Substitutions in a minibinder against a DUF5659 domain-containing protein

Target sequence: MTTSSQNNVFVTSDIAIAAYLATHGFSLTECKRLPDGRFYFEFDDADNKARAKSVEFVNSDCCKFDNHVRNLKKILYKS

Starting binder, 74 residues: QNAAARSLIRMLTLYLNGKPVSVILNDDDDDDDDDSEAGRRLKFIKRFFRILMKSPEGRKFLKIRAILFLKVMQ

The site on the DUF5659 domain-containing protein was mostly helical. Binder helix 2 lay along the target stretch carrying D61, F65, H68 and L72. Binder helix 3 covered target I15, A19, T23 and H24 and reached the strand residues F39 and F41. All structures and binding outcomes here were computational estimates, and none was measured. Each variant was built on the best design so far, called the template.

Variant 1 was S22K/L68M. Binder S22, in a loop, had no lasting target contact, while L68 rested on target I15, A18, A19 and F41. The pair outperformed the starting design in silico and became the template. K22 made no stable contact either, and M68 kept only target I15 and A19, so the contacts did not explain the gain.

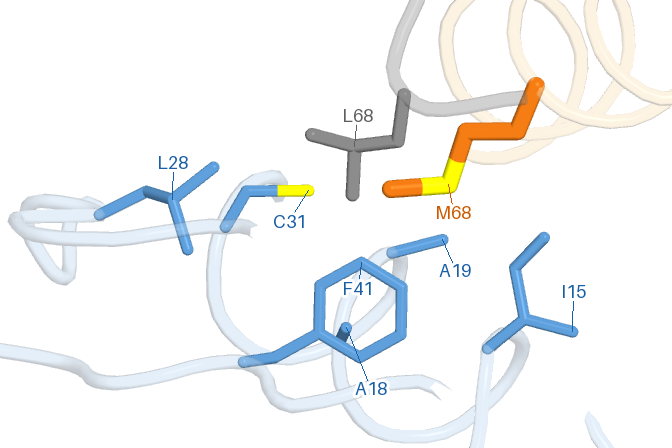
L68M, with the old side chain gray, the new one orange, and target residues including I15, A18, A19 and F41 blue. Only one of the repeated predictions is pictured each time, with dashes for its possible hydrogen bonds; the text goes by what most predictions agree on, which may be fewer bonds.

Variant 2 was I45Y/K60H. Binder I45 sat among target F65, H68, V69 and L72, and K60 leaned on target T23. Computed binding went down. H60 still met T23, but Y45 retained only F65 and V69, and binder helix 1 shifted its contacts. The ring may have been too bulky for the space.

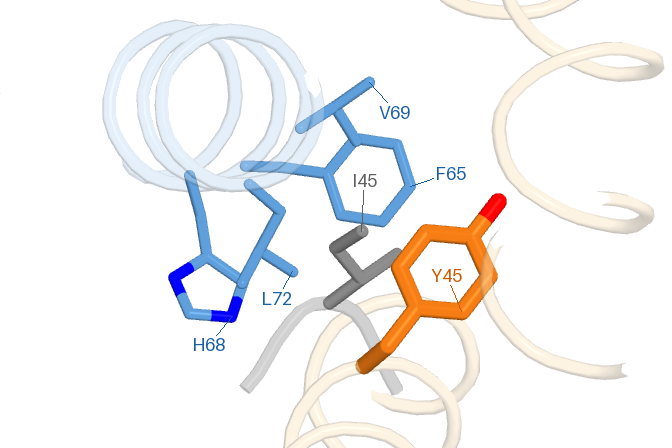
I45Y beside target F65, H68, V69 and L72.

Variant 3, R41Y/I45N, replaced an arginine lying against target L72 along with the same isoleucine. The calculation strongly disfavored it. Y41 spread over target N71, L72 and I75, whereas N45 reached only H68. Putting a polar amide in a largely nonpolar patch was a plausible cause, though neither substitution was tested alone.

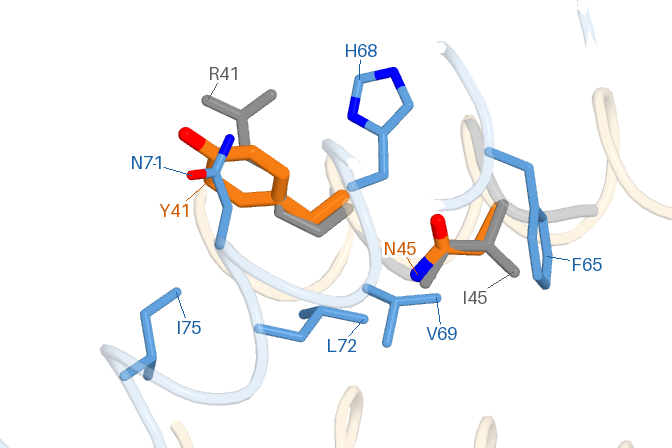
R41Y/I45N with target F65, H68, V69, N71, L72 and I75.

Variant 4 was E57Q/K60I. Binder E57 hydrogen-bonded to target H24, and K60 touched the adjacent T23. The change was expected to reduce affinity greatly. Both new side chains settled on T23 and the H24 bond disappeared, suggesting that the carboxylate suited this histidine better than a neutral amide.

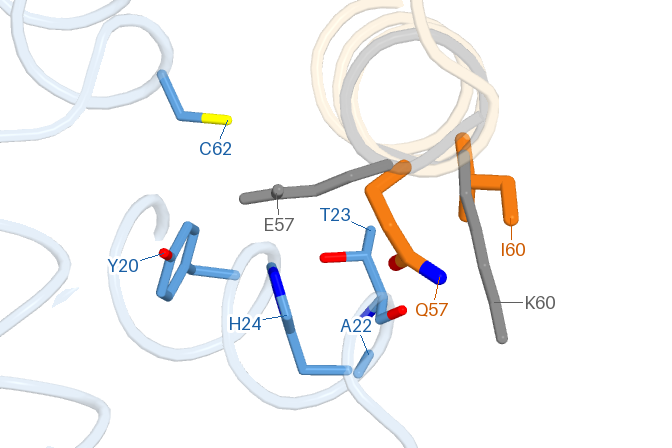
E57Q/K60I near target Y20, T23 and H24.

Variant 5, I45A/K60R, altered the isoleucine in the patch around target V69 and the lysine on target T23. It underperformed by a wide margin in silico. R60 preserved the T23 contact, but A45 only grazed target F65 and H68. A methyl group was probably too small to fill the isoleucine's place.

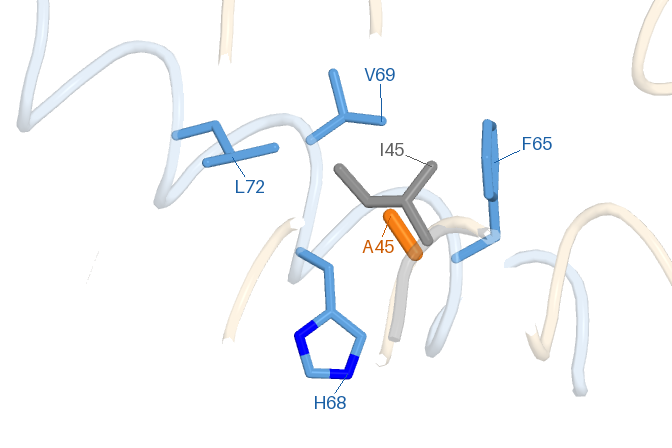
I45A facing target F65, H68, V69 and L72.

Variant 6 was I45Q/L52I. Both old residues touched target F65, with L52 also covering target D61 and C62. Computed binding fell sharply. The binder could not be placed reliably, leaving no new contacts to read. Added polarity at 45 or altered branching at 52 could have spoiled the fit.

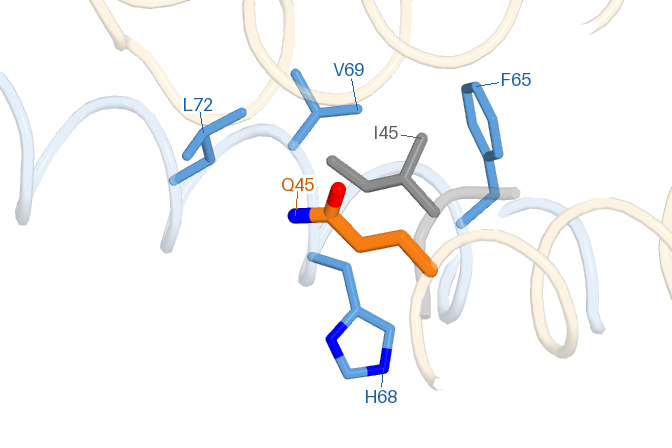
I45Q overlaid on the template's pose, with target F65, H68, V69 and L72.

Variant 7 was L16V/V72E. Binder L16 had no consistent partner on the target, and V72 lay against target F39. The pair was heavily disfavored by the calculation, and its position on the target was uncertain. A charge beside F39 may have been costly, as may valine's low helix propensity at 16.

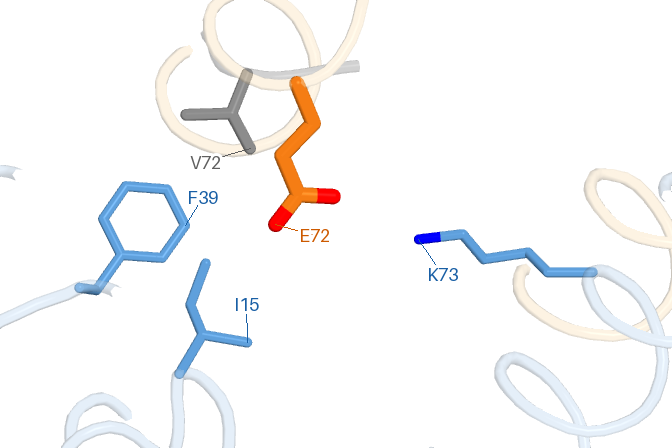
V72E overlaid on the template's pose, with target I15, F39 and K73.

In variant 8, K60D/Q74M, the old lysine touched target T23 and the terminal glutamine had a backbone hydrogen bond with target K73. A large reduction in affinity was predicted. No dependable complex emerged. Aspartate might have been too short to cover T23, or repelled by binder E57 one turn away.

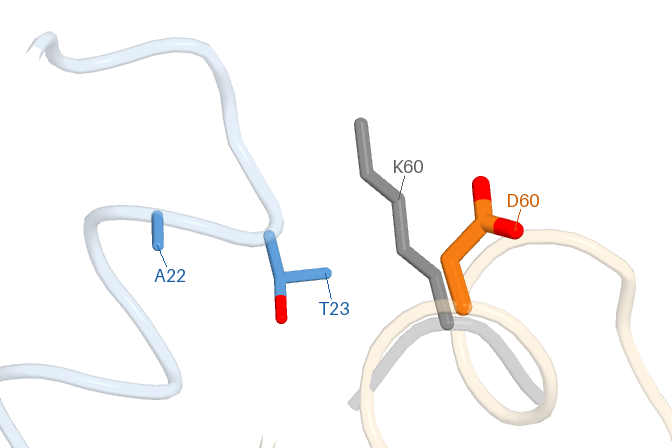
K60D overlaid on the template's pose, with target A22 and T23.

Variant 9, L62M/Q74W, changed that glutamine together with a leucine on target F65. Computed binding dropped steeply. M62 still touched F65, but W74 found no stable partner, and the contacts of binder I45 with target F65 and binder E37 with target I75 lapsed. These losses and the missing K73 bond may have outweighed new contacts along helix 3.

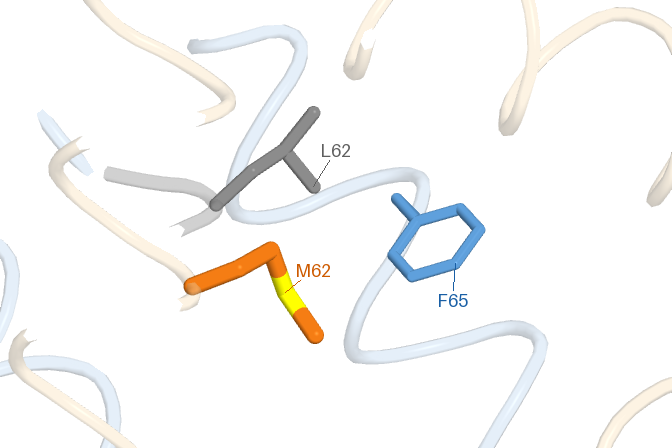
L62M next to target F65.

Variant 10 was L52F/V72A. Binder L52 covered target D61, C62 and F65, and V72 met target F39. It underperformed the template in silico. F52 kept the leucine's partners, while A72 left F39 and merely brushed target K73. Lost nonpolar contact was a possible reason, especially as binder F49 also came away from target F65.

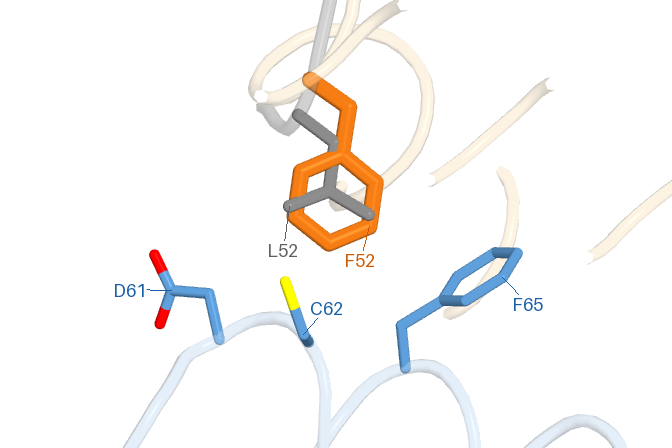
L52F against target D61, C62 and F65.

Variant 11, F49M/F61M, exchanged two rings: F49 on target F65, and F61 among target A19, Y20, F57 and C62. The calculation disfavored it strongly and gave no trustworthy binding arrangement. Flexible methionine perhaps could not reproduce the broad, rigid surface of one or both rings.

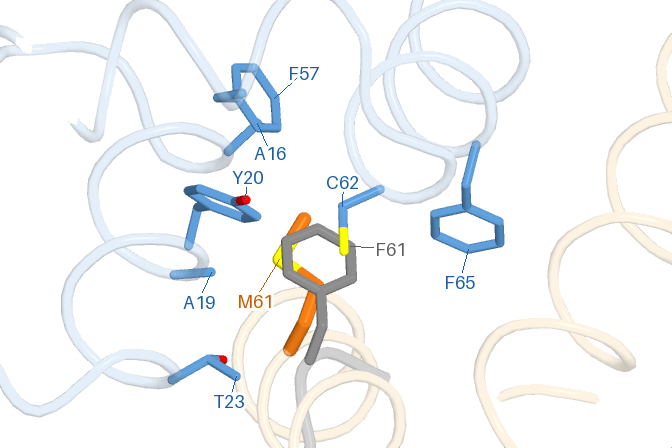
F61M amid target A16, A19, Y20, F57 and C62.

Variant 12 was E57G/L62W, at the binder residues that bonded to target H24 and touched target F65, respectively. It was expected to reduce affinity substantially, and the docking was unresolved. Glycine lacks a hydrogen-bonding side chain and may have loosened helix 3, while tryptophan may have crowded F65.

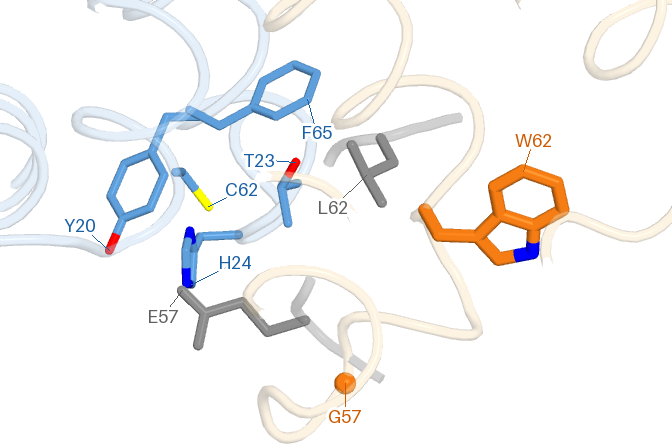
E57G/L62W overlaid on the template's pose, with target Y20, H24 and F65.

Variant 13 was F48Y/I64F. Binder F48 lay across target K64, F65 and H68, and I64 across target A19 and A22. Computed binding declined. Both new rings kept those partners, with Y48 adding target D61 and F64 adding target T23. The contacts offered no clear reason for the decline.

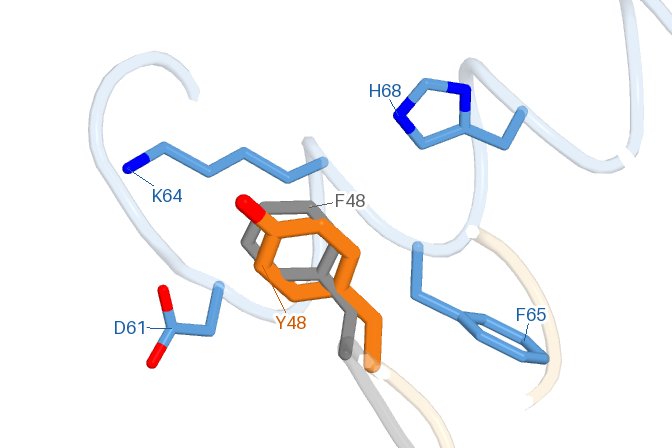
F48Y beside target D61, K64, F65 and H68.

Variant 14 was L62R/R65E. Binder L62 touched target F65, while binder R65 lay on target A19 and formed a salt bridge with target D66. The variant badly underperformed in silico, with no reliable placement. Burying a charge at 62 or turning the salt bridge into a repulsion could each have contributed.

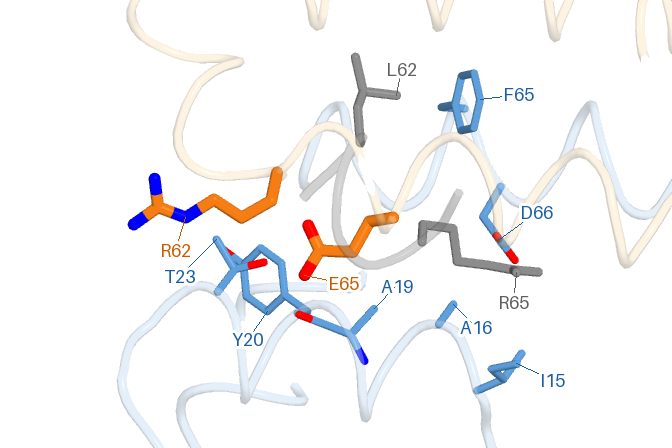
L62R/R65E overlaid on the template's pose, with target A19, F65 and D66.

Variant 15, R41E/F48E, replaced the arginine on target L72 and the phenylalanine on target K64, F65 and H68. Computed binding went up, and this became the template. E41 hydrogen-bonded to target H68 and touched N71 and L72. E48 stayed on K64 and F65, close to the like charge of target D61. The new bond, perhaps with attraction between E48 and K64, may have outweighed that repulsion, but neither substitution was isolated.

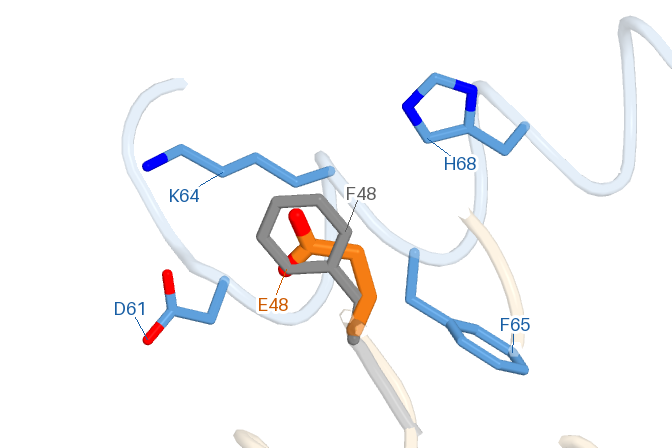
F48E beside target D61, K64, F65 and H68.

Variant 16 was Q1L/M73R, at binder residues that only skimmed target L76 and Y77, respectively. It was disfavored by the calculation. L1 had no persistent contact, and R73 just reached target R33. Repulsion between the arginines was possible, but mixed gains and losses elsewhere left the cause unclear.

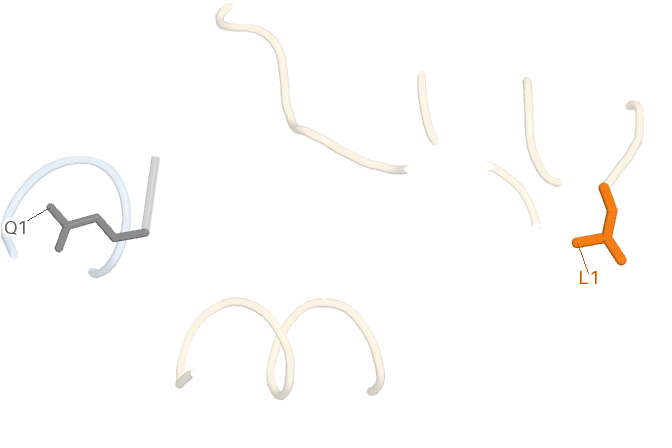
Q1L, with the old binder overlaid on the new pose and no target residue near enough to draw.

Variant 17 was Q1S/M68L. Binder Q1 lightly touched target L76, and M68 sat on target I15 and A19. The pair was expected to enhance affinity and was kept. S1 had no regular partner, but the restored L68 regained target A18 and F41, and binder N2, A5 and R6 came onto the target's L72 and L76 surface. Either effect could have helped. Since the opposite change at 68 had also been part of a favored pair, leucine's advantage remained uncertain.

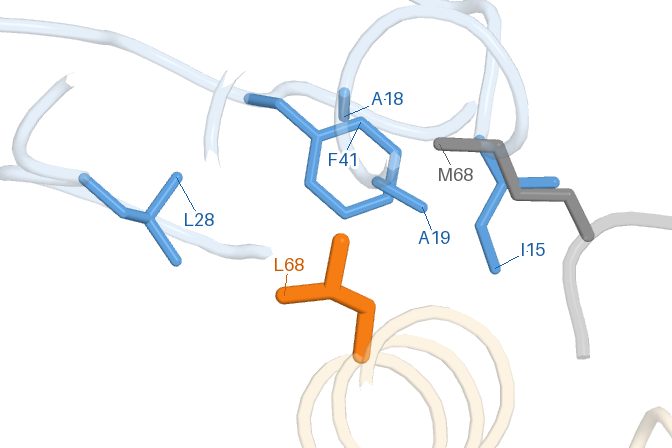
M68L, with the old binder overlaid on the new pose, near target I15, A18, A19 and F41.

Variant 17 was the best design overall. It differed from the start by Q1S/S22K/R41E/F48E, far outperformed it in silico, and had a confidently predicted interface.

Final binder: SNAAARSLIRMLTLYLNGKPVKVILNDDDDDDDDDSEAGRELKFIKREFRILMKSPEGRKFLKIRAILFLKVMQ

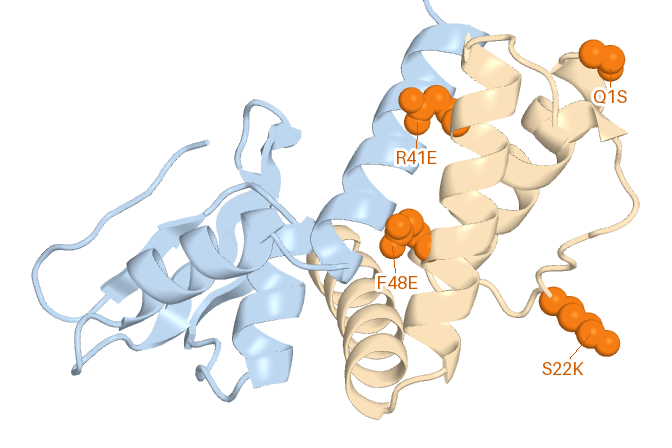
The final complex, with the target pale blue, the binder pale orange and side chains that differ from the start as orange spheres.

Against this target, the predictions favored a closely fitted nonpolar core, although paired substitutions made each positional preference an inference. Binder I45, F49 and L52 covered the target helix bearing F65, V69 and L72, supported by helix 1 residues such as I9. Binder F61, I64 and leucine or methionine at 68 covered the area around target A19, and V72 reached target F39. Around that core, the favored design had glutamates at 41 and 57 bonding to target H68 and H24, another at 48 beside target K64, lysine at 60 on target T23, and arginine at 65.

The calculations argued against variants with a tiny, polar or aromatic residue at binder position 45, methionines for the rings at 49 and 61, or replacements for L52, E57, K60, L62, R65 or V72. They favored keeping the core's side-chain shapes and pairing the target's histidines with acidic partners over simply adding bulk.